The target was a DUF5626 family protein from Collinsella aerofaciens.

Target sequence: MIWDSYYNNASGTWTIYYNSPFIYREFKIKIANSLITSAWGQNYTTIGCTVTNESFIWNSKQATYRLNYESMGMTSGIAVLQATMEGSTLHTYAN

Starting nanobody, numbered sequentially rather than by an antibody scheme: EVQLVESGGGLVQAGGSLRLSCAASGSTFSFGLRRWYRQAPGKQRELVASIFSNGIAYYVDSVKGRFTISRDNAENTLYLQMNSLKPEDTAVYYCWDTGGPFGGPEYWGQGTQVTVSS

In silico complex, binder last:
Amino acid sequence: MIWDSYYNNASGTWTIYYNSPFIYREFKIKIANSLITSAWGQNYTTIGCTVTNESFIWNSKQATYRLNYESMGMTSGIAVLQATMEGSTLHTYAN
Amino acid sequence: EVQLVESGGGLVQAGGSLRLSCAASGSTFSFGLRRWYRQAPGKQRELVASIFSNGIAYYVDSVKGRFTISRDNAENTLYLQMNSLKPEDTAVYYCWDTGGPFGGPEYWGQGTQVTVSS
């Protein structure tokens, strides 16, 4: 399932999170002057799956938390949690 | 803007119980994620428990089975029932809220002191 949200005039410290059936995940960002000035606090919790690779990459426009996982033995997938500055608007995305 | 006010802290003997409350004001929304944190003297603030709007809760291992987080969305109040308290639970307890249903700016209360004597 894909999830998008938009927040106008975003600033300050934000927690970005998504709770799906297999993977809860979160991270924090600080927004000033329509830019991401820091990102940290990436964390996940799983039910019935195993994370095989974890990456957290960010710059002033976007933070992306990416988890490769294996579910029920052989099924694999990629869980993405992302925050993007589009002008002064914060766009959050999760699958 | 959201304001969070904790109450219910105090001094209690080991093995005792306390119930913390966190009243939220200035916002009319039922929020997605709410938490209790604590900070012992000289230590970093640490997560204690989380609860989502649907009532699903998570706890750190050190409090599982002893603490219960709950929320009353109609009253905009977050609770922490603390049972079987130990001296190591001594800390200032803070409530925390994102202010939005899918994430948002962080809000913190001023804290309430919990002291557990042996």

All structures and outcomes here were computed, and none was measured in an assay.

Round 1. Given G103A, the variant was expected to bind about as well as the starting design. The nanobody could not be placed reliably on the target with either glycine or alanine at this CDR3 position. The starting design remained the template, the best design so far and the basis for the next replacement.

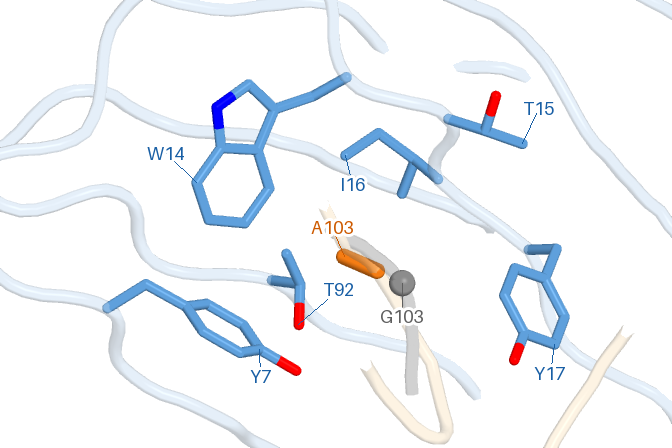
G103A, with the old side chain in gray, the new one in orange and target residues, including Trp14, Thr15 and Tyr17, in blue. These views use one predicted model apiece and draw its polar contacts as dashes; the description keeps to bonds found in a majority of the models.

Round 2. Introducing F102H gave tighter predicted binding. A defined binding mode emerged, in which His102 of CDR3 lay against target Trp3 and Tyr18 and made a backbone-to-backbone hydrogen bond with target Tyr17. A smaller, polar ring may have suited this aromatic patch better than phenylalanine did. This variant became the template.

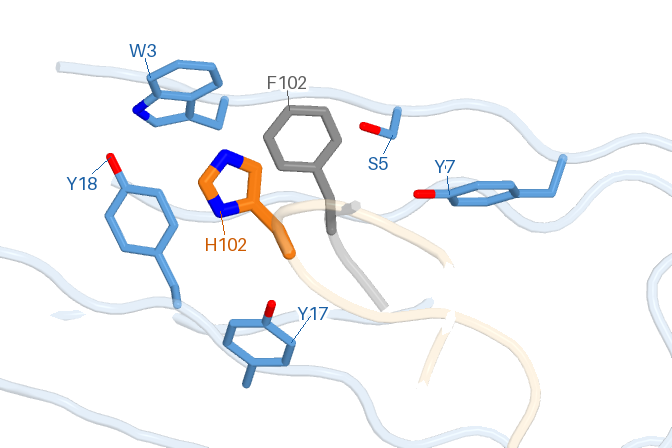
F102H beside target Trp3, Tyr17 and Tyr18.

Round 3. Relative to the template, L33Y made the predicted interaction much weaker. Leu33 in CDR1 had rested on target Tyr17 and hydrogen-bonded to it through the backbone. With tyrosine no credible complex formed, perhaps because the larger ring crowded that contact. Leu33 stayed.

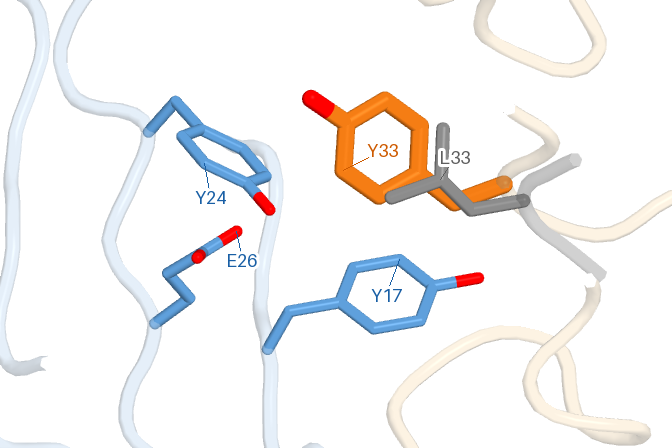
L33Y with target Tyr17, Tyr24 and Glu26.

Round 4. T98Y was assessed, and the binder was predicted to underperform the template by a wide margin. Thr98 in CDR3 had also leaned on target Tyr17, and with tyrosine the binder's placement became uncertain. There was probably too little room for an aromatic ring, and the replacement was dropped.

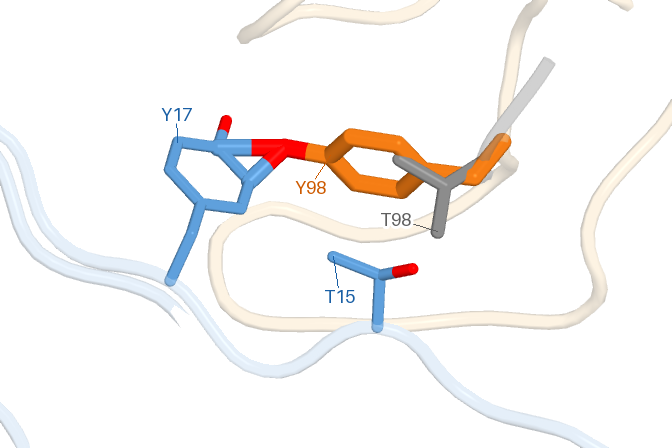
T98Y near target Thr15 and Tyr17.

Round 5. Versus the template, the Y58F variant was modelled as an about equally good binder. Neither residue at this CDR2 position kept a consistent contact with the target, so the hydroxyl apparently mattered little. The template was unchanged.

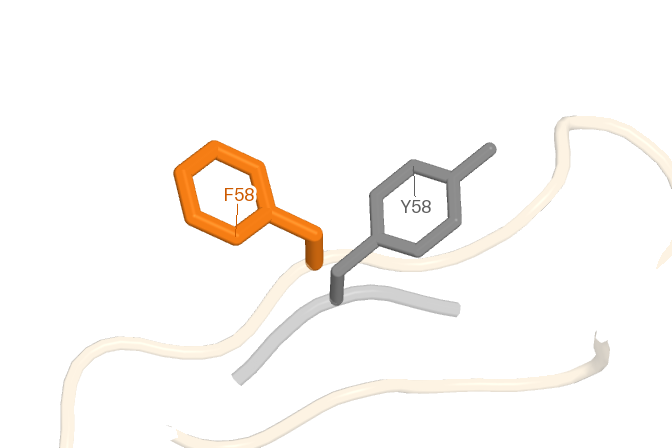
Y58F, with no target residue near enough to be drawn.

Round 6. Given P105M, the variant was expected to fall short of the template in binding. Pro105 in CDR3 had sat against target Trp14, whereas the methionine variant had no dependable placement. Proline restricts the backbone and stacks well on aromatic rings, and a flexible side chain may have lost both benefits. Pro105 was kept.

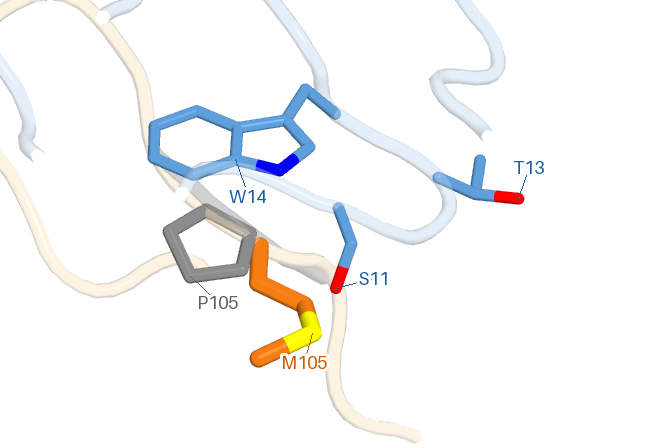
P105M with target Ser11, Thr13 and Trp14.

Round 7. Introducing F52L/G100Y led to tighter modelled binding. In CDR2, Leu52 touched target Tyr17, Asn19 and Tyr24, as phenylalanine had. In CDR3, Tyr100 preserved glycine's backbone hydrogen bond to target Tyr17 and added packing against target Tyr7 and Trp14. Elsewhere, binder Arg35 lost its hydrogen bond to target Tyr24, and binder Thr98 its packing against target Tyr17. The new aromatic contacts plausibly outweighed these losses, but neither replacement was tested alone. Both entered the template.

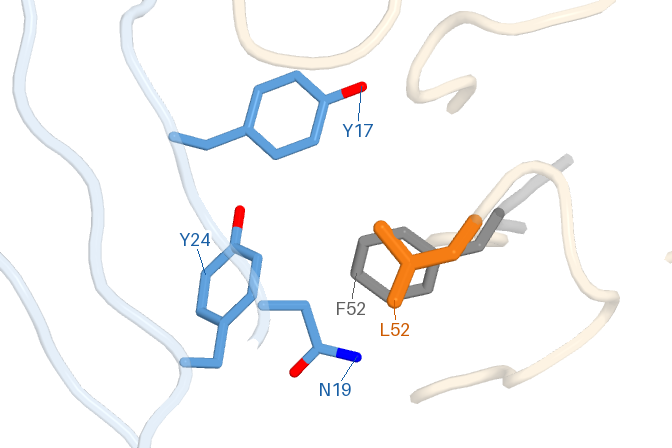
F52L against target Tyr17, Asn19 and Tyr24.

Round 8. Relative to the new template, G104A greatly weakened the computed interaction. Gly104 in CDR3 had paired its backbone with that of Thr15, on a target strand. Alanine left no convincing complex, suggesting that the pairing needed glycine's small size or its wider range of backbone angles. Gly104 stayed.

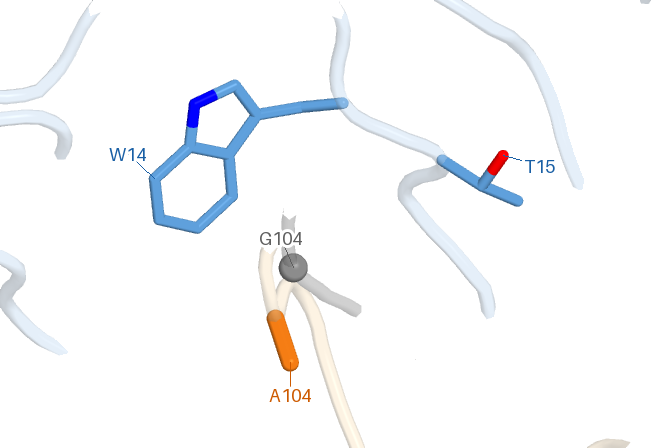
G104A beside target Trp14 and Thr15.

Round 9. On assessment, G32A/P105G fell far below the template in predicted binding. Gly32 in CDR1 had only grazed target Tyr17, while binder Pro105 had covered target Trp14. The variant could not be positioned with confidence and was discarded. Loss of the proline was a plausible cause, given round 6, though Ala32 could have contributed.

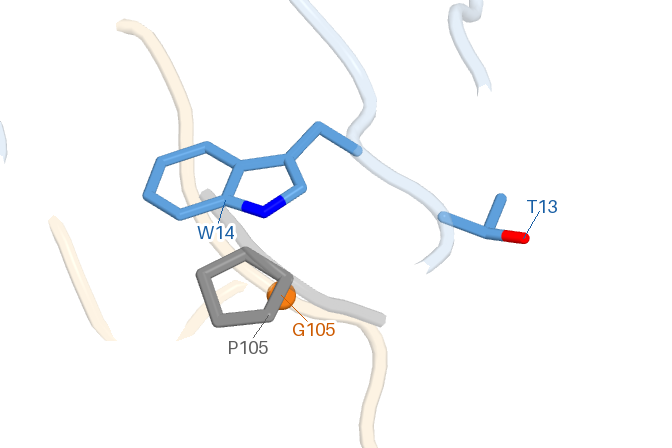
P105G with target Thr13 and Trp14.

Round 10. Versus the template, the H102G variant was predicted to be the weaker binder. Glycine maintained the backbone pairing with target Tyr17 but gave up the packing against target Trp3 and Tyr18. The binder regained the Arg35 and Thr98 contacts lost in round 7, which apparently did not make up for the missing ring. His102 was retained.

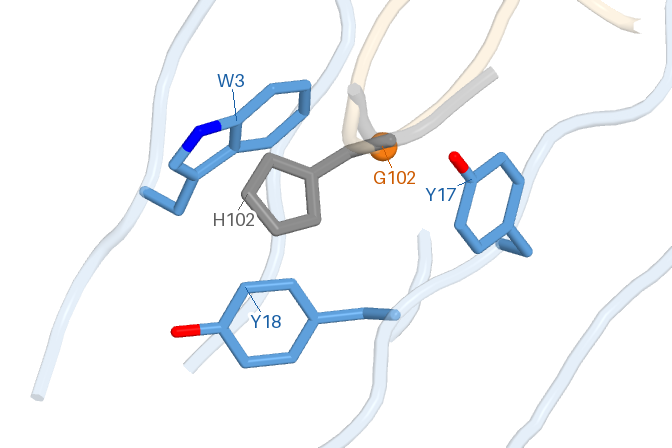
H102G near target Trp3, Tyr17 and Tyr18.

Round 11. Given W96R, binding was expected to fall far short of the template's. Trp96, at the base of CDR3, had pressed against target Thr15, and arginine found no lasting contact. Binder Tyr58 picked up contacts with target Tyr24 and Thr45, hinting at a shifted orientation. Losing the broad ring, or adding a positive charge near target Lys28, may have been responsible. Trp96 stayed.

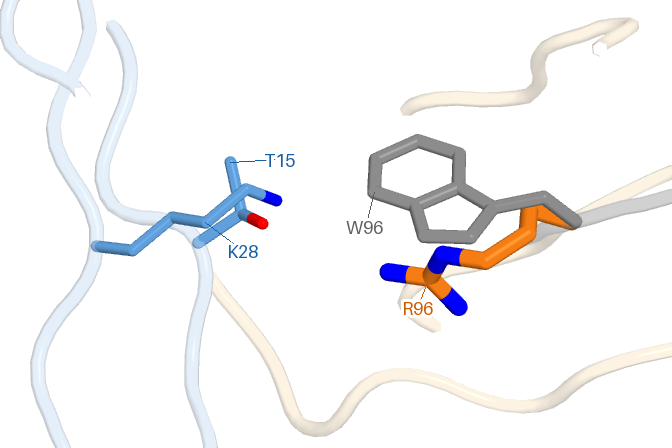
W96R with target Thr15 and Lys28.

Round 12. Introducing I56V/T98S produced much looser predicted binding. Ile56 in CDR2 had brushed target Asn19, which valine no longer did consistently. Binder Thr98 had lightly touched target Thr15 and Tyr17, and serine reached only the latter. These small changes did not explain so large a loss, and neither replacement could be singled out. Both were dropped.

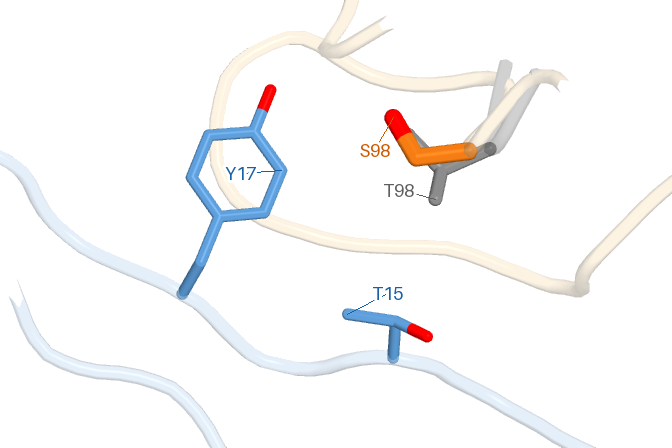
T98S beside target Thr15 and Tyr17.

Round 13. Relative to the template, S30G made the modelled interaction neither clearly stronger nor weaker. This CDR1 position had no persistent contact with the target before or after, and the template kept Ser30.

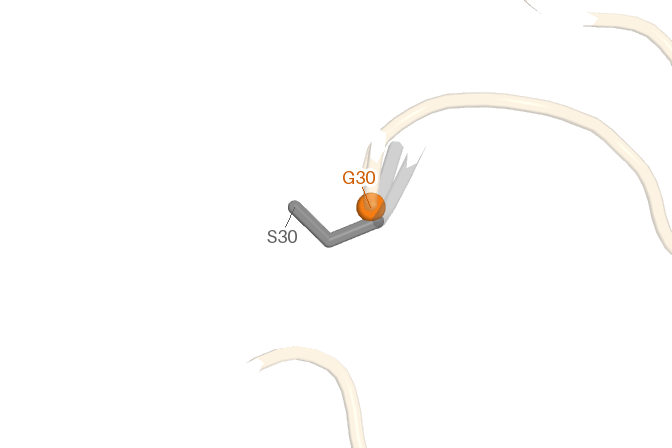
S30G, with no target residue within drawing distance.

Round 14. H102L was assessed, and the binder was computed to underperform the template severely. Like histidine, leucine lay against target Trp3 and Tyr18 and paired with the backbone of target Tyr17, so the contacts did not account for the result. Histidine's combination of flat shape and polarity may have mattered, and it was kept.

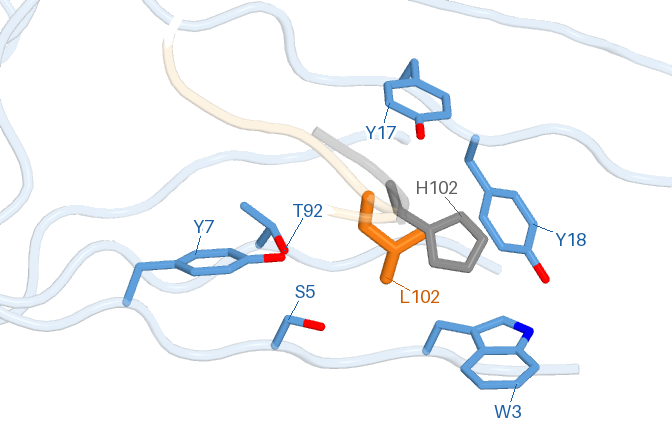
H102L among target residues including Trp3, Tyr17 and Tyr18.

Round 15. Versus the template, which now carried Leu52 and Tyr100, the T98Y variant was predicted to be a far weaker binder. Although binder Thr98 now only skimmed target Thr15 and Tyr17, tyrosine again left the complex unresolved and was rejected. Light contact did not seem to mean room for a large ring.

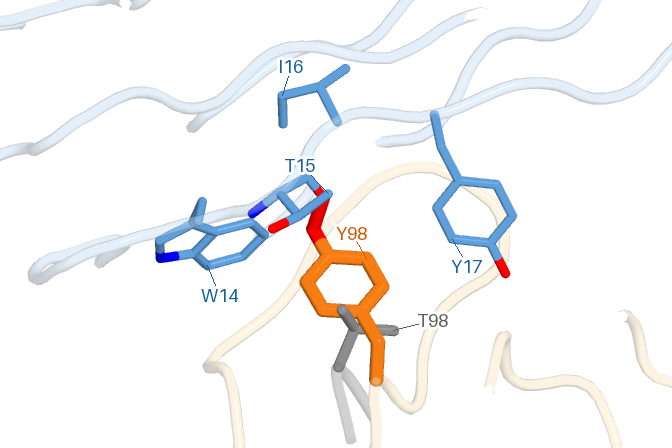
T98Y with target Trp14, Thr15, Ile16 and Tyr17.

Round 16. Given T98N/H102F, the variant was expected to bind far less well than the template. The binder had no reliable placement, leaving no trace of Thr98's light contacts or His102's hold on target Trp3, Tyr17 and Tyr18. Reversing round 2 probably contributed, but the effect of asparagine could not be separated. Neither replacement was kept.

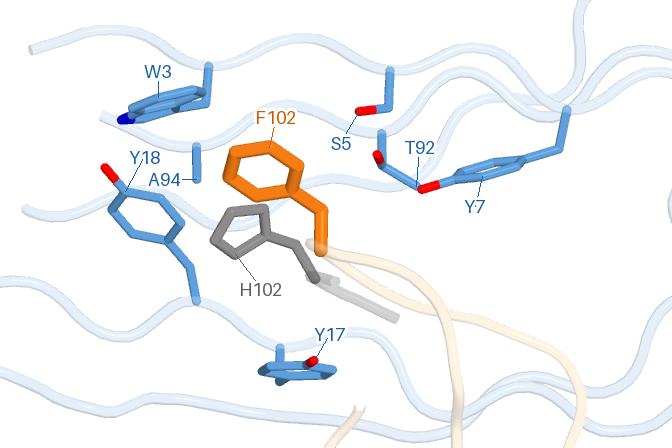
H102F near target residues including Trp3, Tyr17 and Tyr18.

Round 17. Introducing T98A gave tighter predicted binding. Alanine grazed target Thr15 and Tyr17 just as threonine had, so the contacts offered no direct explanation. A small side chain with no hydroxyl to bury may have fitted this confined spot better, a reading consistent with the tyrosine, serine and asparagine variants. The replacement was carried forward.

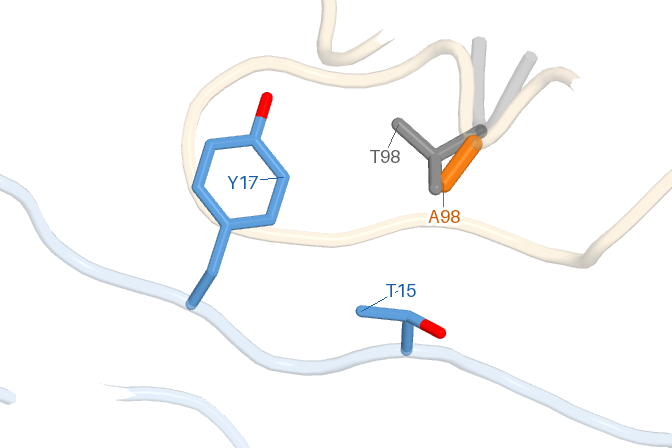
T98A beside target Thr15 and Tyr17.

The best design overall was F52L/T98A/G100Y/F102H. It was predicted to bind far better than the starting nanobody, with moderate confidence in the modelled interface.

Final sequence: EVQLVESGGGLVQAGGSLRLSCAASGSTFSFGLRRWYRQAPGKQRELVASILSNGIAYYVDSVKGRFTISRDNAENTLYLQMNSLKPEDTAVYYCWDAGYPHGGPEYWGQGTQVTVSS

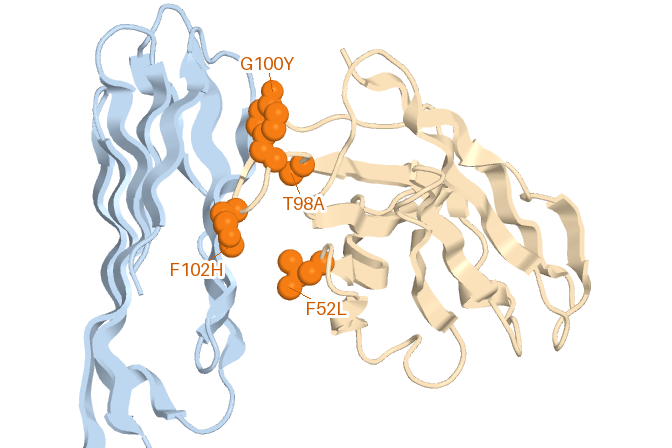
The whole final complex, with the target in pale blue, the binder in pale orange and the side chains that differ from the start as orange spheres.

The predictions favored a CDR3 running along the target strand from Thr13 to Tyr17, with the backbones of binder His102, Gly104 and Glu106 paired to target Tyr17, Thr15 and Thr13, respectively. Along this loop they preferred tryptophan at 96 against target Thr15, alanine at 98, histidine at 102 against target Trp3 and Tyr18, glycine at 104, and proline at 105 against target Trp14. Binder Tyr100, on target Tyr7 and Trp14, was favored jointly with Leu52, which joined binder Leu33 in giving target Tyr17 aliphatic neighbors. Salt bridges from binder Arg35 to target Glu26 and from binder Glu106 to target Lys28 appeared in the final model but were never probed, and Arg35 also lay near the like charge of that lysine.

The predictions disfavored a bulky tyrosine at binder positions 33 or 98, arginine at 96, even a methyl group at 104, loss of the proline at 105, and glycine, leucine or phenylalanine at 102. They were indifferent to the modest replacements at binder positions 30 and 58, which lay away from the main contacts.